A tryptophan, the only one in the target, lay in a loop at the binding site, in the company of acidic residues and leucine-rich helices. The target was the Era-type G domain of the GTPase Era from Nocardioides sp., and the binder was a nanobody. No experiment stood behind the structures or binding outcomes described here; all were computed predictions.

Target sequence: RSGFVSFVGRPNAGKSTLTNALVGSKVVITSDKPQTTRTVVRGIVHRDDAQLILVDTPGLHRPRTLLGERLNDLVKTTLAEVDVVAVCLPANEKVGPGDRFIVNEMAKIKRTTKVAIATKTDLASPDRIAEHLLDIARLGTETGTEWAEIVPVSAKSGDQVELLADLLVGLLPE

Starting nanobody: EVQLVESGGGLVQPGGSLRLSCAASGFKFSVAGMSWVRQAPGKGLEWVADITPGSRRIYYVDSVKGRFTISRDNAKKSLYLQMNSLRAEDTAVYYCARRLFRDRDLVAISHRGQGTLVTVSS

The predicted pose of the binder on its target:
Amino acid sequence: RSGFVSFVGRPNAGKSTLTNALVGSKVVITSDKPQTTRTVVRGIVHRDDAQLILVDTPGLHRPRTLLGERLNDLVKTTLAEVDVVAVCLPANEKVGPGDRFIVNEMAKIKRTTKVAIATKTDLASPDRIAEHLLDIARLGTETGTEWAEIVPVSAKSGDQVELLADLLVGLLPE
Amino acid sequence: EVQLVESGGGLVQPGGSLRLSCAASGFKFSVAGMSWVRQAPGKGLEWVADITPGSRRIYYVDSVKGRFTISRDNAKKSLYLQMNSLRAEDTAVYYCARRLFRDRDLVAISHRGQGTLVTVSS
């Protein structure tokens, strides 16, 4: 099975570090046609029976710039083309208005599977991680987003990065 | 509307086996993490086993490791628990649960069924 996953989130939410941790542990770099599709491939996580294709969704983390509604339309189109959207929500910060905006936009796209990732768990105590996971669950209820998974990870320490890869592969279409 | 319907409970002698089933509807089963939880008479809920949507990760409480096997069939929207070498302390109502998240010993569920009674007695 093969499928596309986009990581989204506020600036400094840990998206790039997590993408690198996923790619660096498991991936043969195979992209030879950058920008030949409507998305930019950031890497491929290879498994014996599956490929997880990590793509960039430009502009989502900048939803209300000078381009306004046109930028939002581009983001919606890109999100509708991936199989899974994974929202990065750093565990060392509160869930804020920027996070809420991103999740509300994702909720408008019903067919795409949504995953929440609590990033930077190395910077939070176990109790704070648990509270953050509950806040993420509440955010889903408040926005009408049905999270397929909520996963705490640390790209820096590697904690649960392999679990995340396995979860994402399991969400891909056959 | 989310529905989870357990079946397969009953009376069994110590050392015996039972297979529990759960029929799911009203949500996209193939992308949901699922758990079995149980409640012994007069006790609180105890998490028993957990399985990820793709079955790539499976977890058990220590007291059932090696005896219980959780599985799922996404095409049939069904969750299973094979229980072998049953003991009196396994007597409980067993619930099929839609898992919201799992963090170490913390398992949050969003929905559970009505349960099926398993009684292990000589």

Residues were numbered sequentially along each chain, without an antibody numbering scheme. Each variant was built on and compared with the baseline, the best design up to that point.

## Variant 1: D103Y

When it came to D103Y, predicted binding got far better. In the binder's CDR3 loop, aspartate had rested only against target L133. Tyrosine reached target P126, I129, A130, L133 and P152, and binder L100 gained a backbone hydrogen bond with target I150. This nonpolar patch probably suited an aromatic ring much better than a carboxylate, which is costly to take out of water. The variant became the baseline.

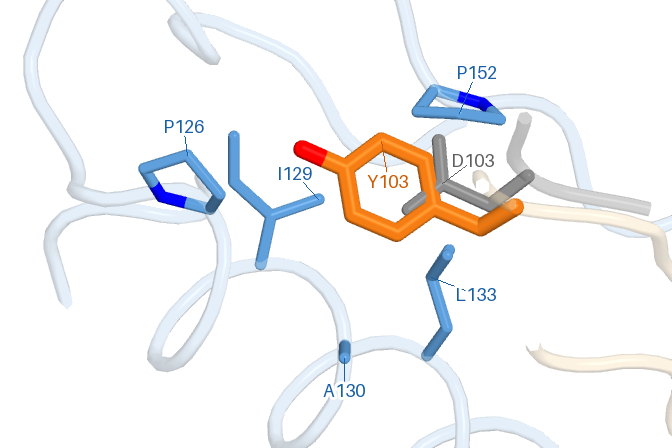
D103Y is shown with the old side chain in gray, the new one in orange, and target P126, I129, A130, L133 and P152 in blue. The close-ups each come from a single predicted structure, whose polar contacts are dashed; some don't hold up in repeat predictions, and the text doesn't count them.

## Variant 2: V31I

Variant V31I was predicted to preserve affinity. In CDR1, isoleucine met target T113, A148 and L171 just as valine had, so the extra carbon found no new partner. The baseline stayed.

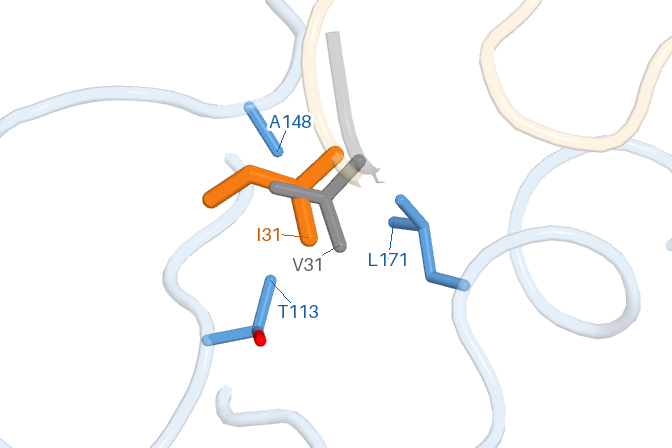
V31I is shown beside target T113, A148 and L171.

## Variant 3: R104L

As for R104L, the binder was expected to hold the target much as the baseline did. The CDR3 arginine had leaned on target P126, which leucine only grazed, suggesting that this contact mattered little. The mutation was not kept.

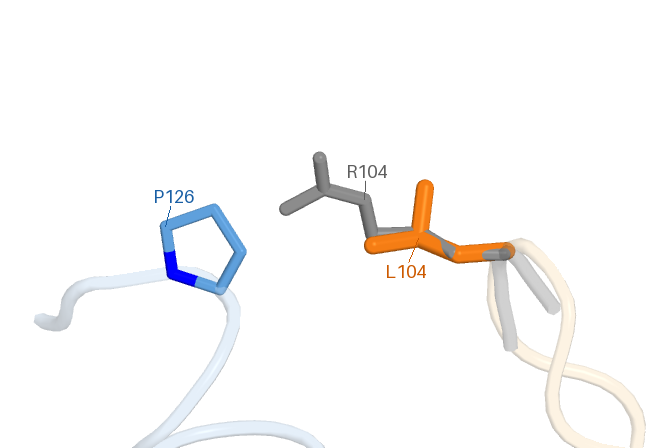
R104L is shown near target P126.

## Variant 4: A32L

With A32L, modelled binding stayed about where it was. Alanine in CDR1 had lacked a steady partner, whereas leucine reached target A148 and binder K28 gained hydrogen bonds to the target backbone. Binder V31 lost its nonpolar contacts, however, so gains and losses may have cancelled. The baseline was unchanged.

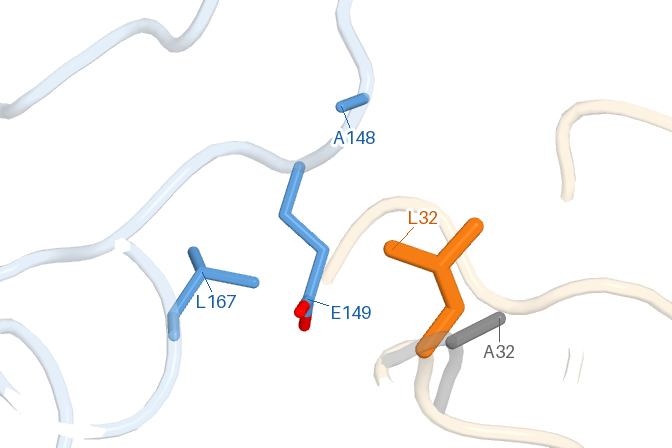
A32L is shown near target A148, E149 and L167, with the old binder laid onto the new pose.

## Variant 5: G33A/S55G/L100Q/L106V

Variant G33A/S55G/L100Q/L106V was computed to be affinity-preserving. Binder position 33 in CDR1 remained marginal, and position 55 in CDR2 still had no steady contact. In CDR3, Q100 lacked leucine's backbone hydrogen bond to target I150, and the shorter V106 no longer reached target L134. The contacts did not explain why these losses were tolerated. None of the mutations was kept.

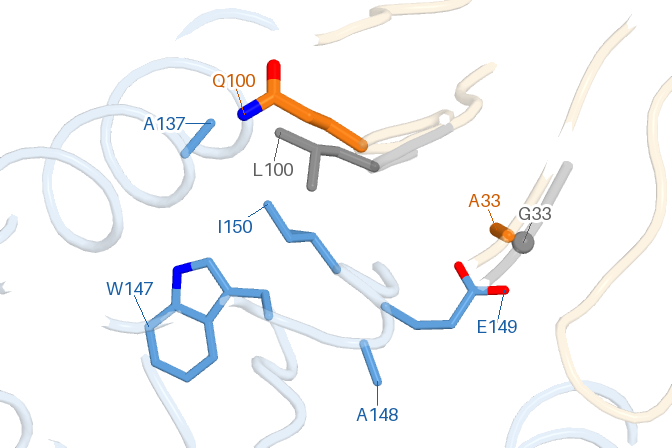
L100Q and G33A are shown with target A137, W147, A148, E149 and I150.

## Variant 6: R57K

With R57K, the binder was predicted to hold the target more loosely. The CDR2 arginine had lain against target L163 and D166 and formed a salt bridge with the latter. Lysine merely brushed target Q160, and the pose shifted. Both residues are positive, so arginine's longer reach and flat guanidinium group probably mattered beyond charge alone. R57 stayed.

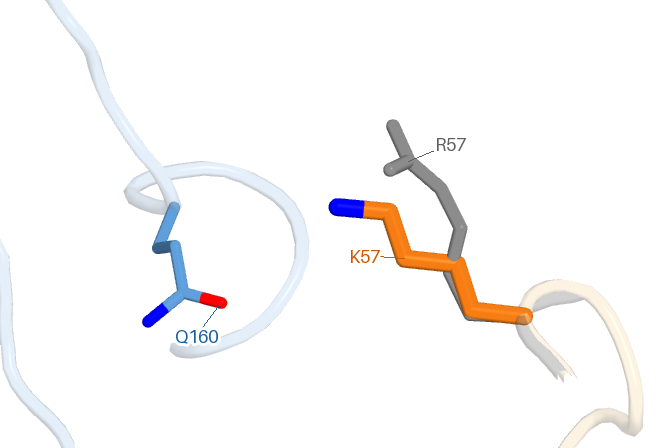
R57K is shown near target Q160, with the old binder laid onto the new pose.

## Variant 7: V107I

When it came to V107I, predicted binding hardly moved. Neither side chain at this CDR3 position made steady contact with the target, which fitted the outcome. Valine was retained.

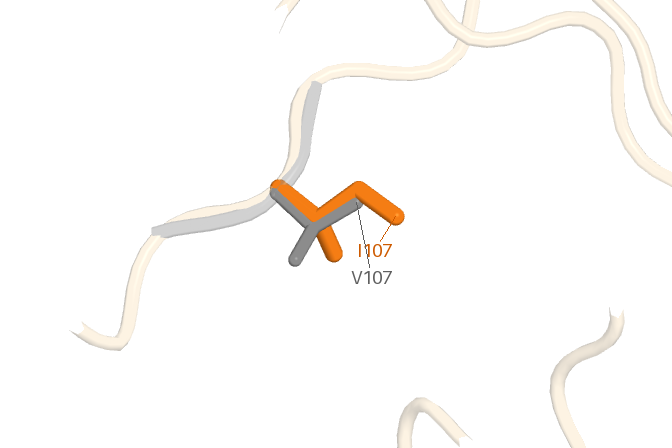
V107I is shown with no target residue close enough to draw.

## Variant 8: V31S

Variant V31S was modelled as affinity-preserving. The small, polar serine only skimmed target T113, A148 and L171, where valine had been seated. Either that packing contributed little, or gains elsewhere compensated, such as a salt bridge from binder R104 to target D127. The baseline stood.

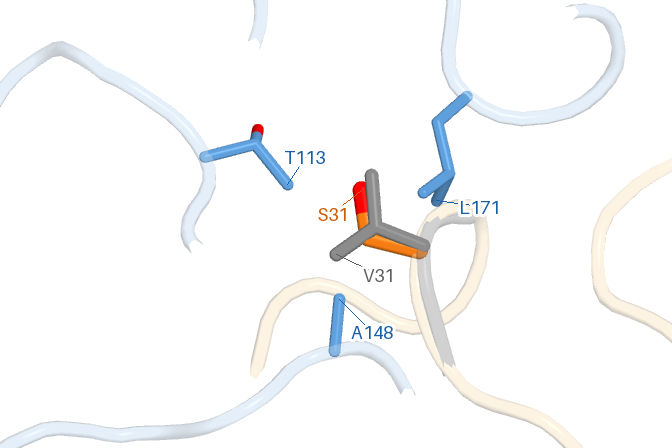
V31S is shown beside target T113, A148 and L171.

## Variant 9: L106F

As for L106F, the binder's expected grip was much like the baseline's. Leucine in CDR3 had touched target L134, while phenylalanine settled on target A130, a helical turn away. This looked like an even trade of nonpolar contacts, and it was not carried forward.

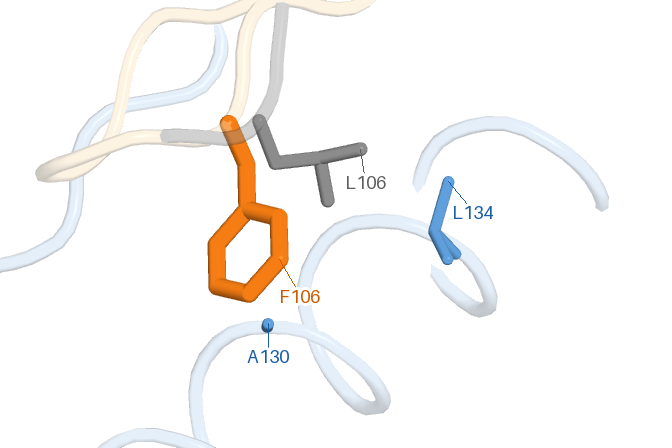
L106F is shown with target A130 and L134.

## Variant 10: R99E

With R99E, computed binding stayed roughly where it was. Reversing this CDR3 charge removed a salt bridge to target E149 and left glutamate scarcely in contact. Salt bridges can contribute little when water competes for both partners, which may have applied here. Arginine remained in the baseline.

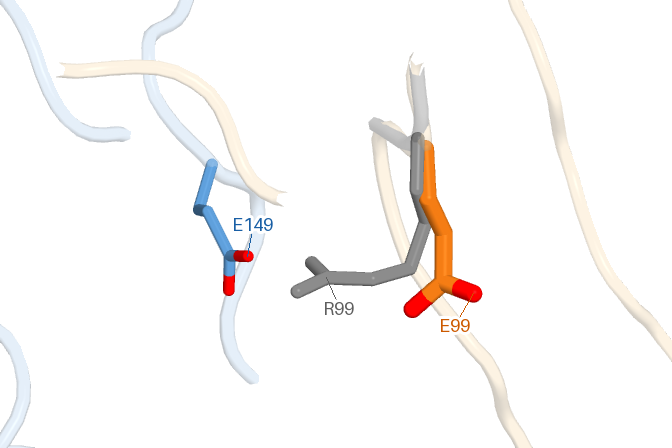
R99E is shown near target E149.

## Variant 11: S30H/V31S/F101W/L106F

Variant S30H/V31S/F101W/L106F was predicted to lower affinity. In CDR1, H30 and S31 made only glancing contacts. In CDR3, W101 kept phenylalanine's partners, target L133, L134 and I150, but F106 had no steady contact. Binder L100 also lost its backbone bond to target I150, and binder Y103 lost target A130.

V31S and L106F had each been tolerated alone, so crowding by the larger tryptophan was plausible, although no variant isolated it. The set was dropped.

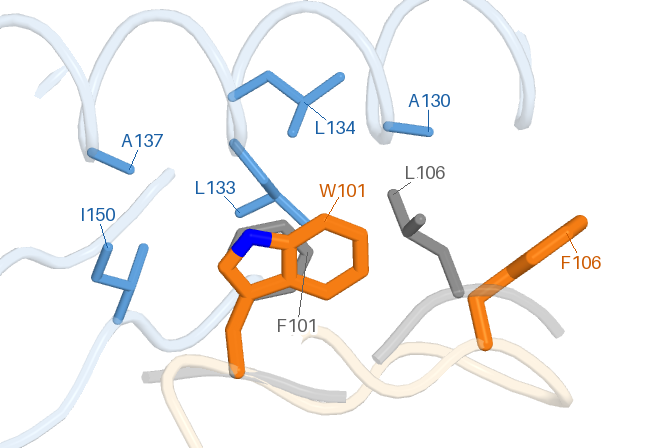
F101W and L106F are shown with target A130, L133, L134, A137 and I150.

## Variant 12: P53A/R57Y/F101G/R104G

Carrying P53A/R57Y/F101G/R104G, the nanobody was expected to bind about as tightly as the baseline. In CDR2, A53 lost proline's contact with target L171, and Y57 lay against target L163 and D166 without a salt bridge. The CDR3 glycines gave up most of the contacts made by F101 and R104.

The pose shifted, with binder R56 now bridging to target D166 and binder L100 meeting target W147. Helpful and harmful changes may have offset each other. The baseline stayed.

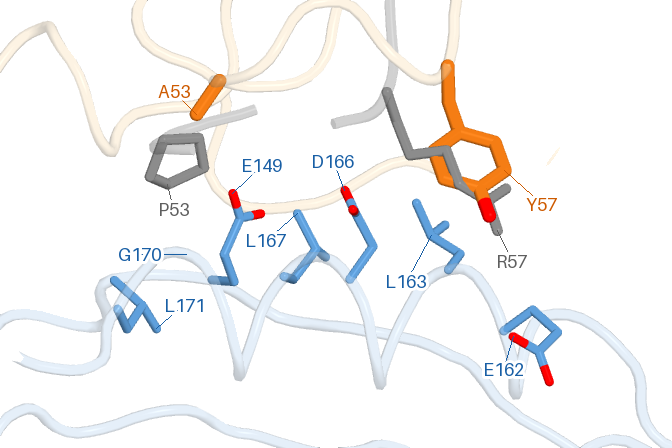
R57Y and P53A are shown with target E149, E162, L163, D166, L167, G170 and L171.

## Variant 13: V31I/L100Q/Y103F/R104G

When it came to V31I/L100Q/Y103F/R104G, predicted binding got slightly worse. Binder I31 and F103 kept their predecessors' partners, but Q100 lost the backbone bond to target I150 and G104 lost target P126. These losses, or the missing tyrosine hydroxyl, could have carried a small cost, though no single mutation could be blamed. The set was not kept.

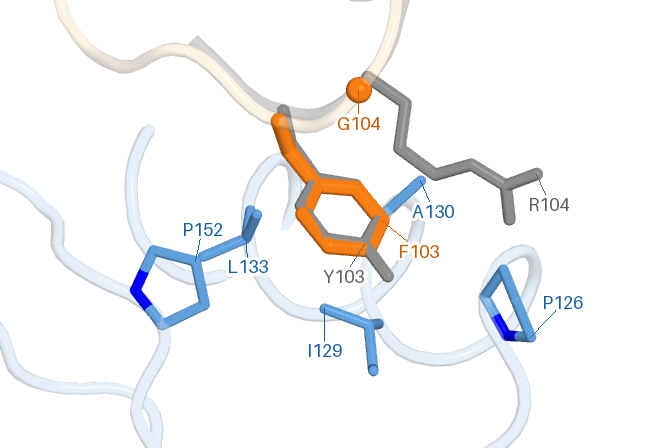
Y103F and R104G are shown with target P126, I129, A130, L133 and P152.

## Variant 14: K28R/V31I/R104L/A108L

Variant K28R/V31I/R104L/A108L was computed to be slightly affinity-enhancing. In CDR1, R28 hydrogen-bonded to target T113, which lysine had only grazed. In CDR3, L108 reached target L134, whereas alanine had lacked a steady contact. Binder I31 kept valine's partners, and L104 eased away from target P126.

Since V31I and R104L had been neutral alone, the new contacts were the likelier contributors, but neither was tested separately. All four mutations entered the baseline.

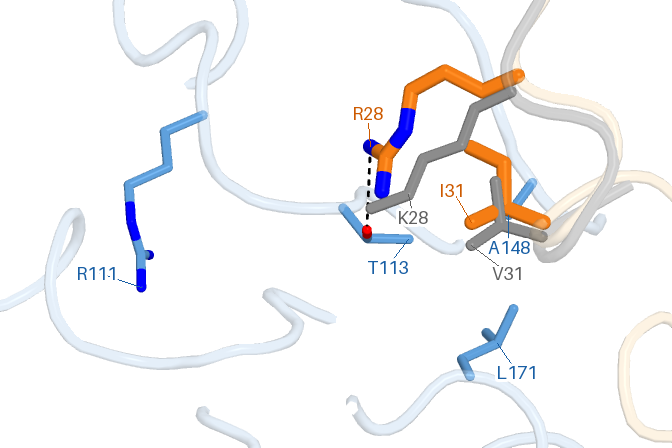
V31I and K28R are shown with target R111, T113, A148 and L171.

## Variant 15: T52N/R56M/R57W/Y103I

As for T52N/R56M/R57W/Y103I, the binder was predicted to hold the target far more loosely. It could not be placed reliably, so its new contacts were unknown. Binder T52 had been peripheral, but R56 and R57 had formed salt bridges with target D49 and D166, respectively, and Y103 had covered the patch around target L133. Removing those charges and that ring together probably undermined separate parts of the interface at once. The variant was discarded.

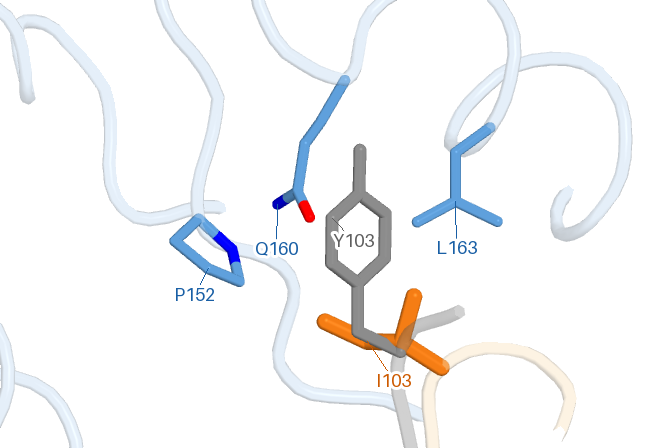
Y103I is shown near target P152, Q160 and L163, with the old binder laid onto the new pose.

## Variant 16: P53A

With P53A, modelled binding got better. Proline had rested against target E149 and L171, while alanine only brushed target G170 and L171, so the contacts did not explain the gain. Removing proline's backbone constraint may have let CDR2 settle more comfortably. The mutation joined the baseline.

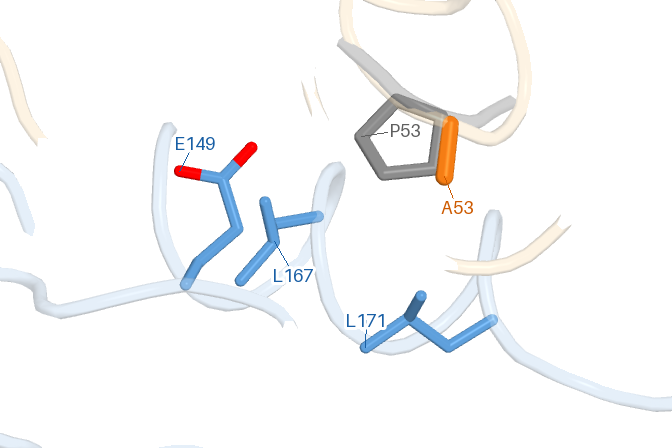
P53A is shown with target E149, L167 and L171.

## Variant 17: R57Y

Variant R57Y was predicted to be affinity-lowering. Tyrosine stayed against target L163 and D166 and traded arginine's hydrogen bond to the target E162 backbone for one to L163. However, the salt bridge to target D166 became a hydrogen bond, and binder R56 switched its bridge from target D49 to D166.

Together with R57K, this suggested that the position needed both charge and reach. In variant 12, P53A may have masked the cost of tyrosine. R57 was retained.

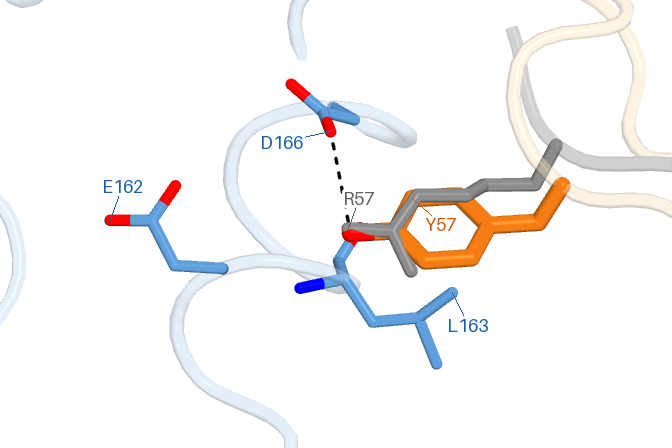
R57Y is shown with target E162, L163 and D166.

## The final design and what the target favored

The best design was K28R/V31I/P53A/D103Y/R104L/A108L. Its predicted binding was far better than that of the starting nanobody, and its interface was modelled with moderate confidence.

Final sequence: EVQLVESGGGLVQPGGSLRLSCAASGFRFSIAGMSWVRQAPGKGLEWVADITAGSRRIYYVDSVKGRFTISRDNAKKSLYLQMNSLRAEDTAVYYCARRLFRYLDLVLISHRGQGTLVTVSS

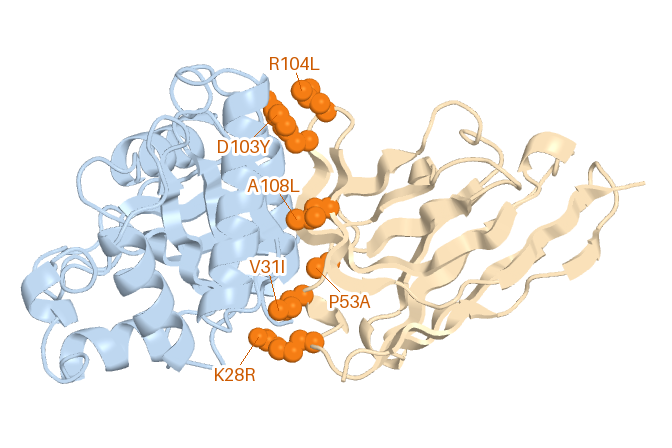
The final complex is shown with the target in pale blue, the binder in pale orange, and side chains that differ from the start as orange spheres.

Above all, the predictions favored an aromatic ring at binder position 103, with tyrosine covering target P126, I129, A130, L133 and P152. In CDR2 they favored arginine at 57, paired with target D166, and alanine over proline at 53. Binder R28 and L108 belonged to a set that helped slightly.

The interface also included binder R56 paired with target D49, binder F101 against target L133, L134 and I150, and the backbone of binder L100 bonded to target I150, although none of these was tested alone. Binder positions 31, 32, 99, 104, 106 and 107 tolerated the single mutations tried.

The predictions argued against aspartate at binder position 103 and lysine or tyrosine at 57. With less certainty about the cause, they also disfavored the combination containing F101W and the one that removed R56, R57 and Y103 together.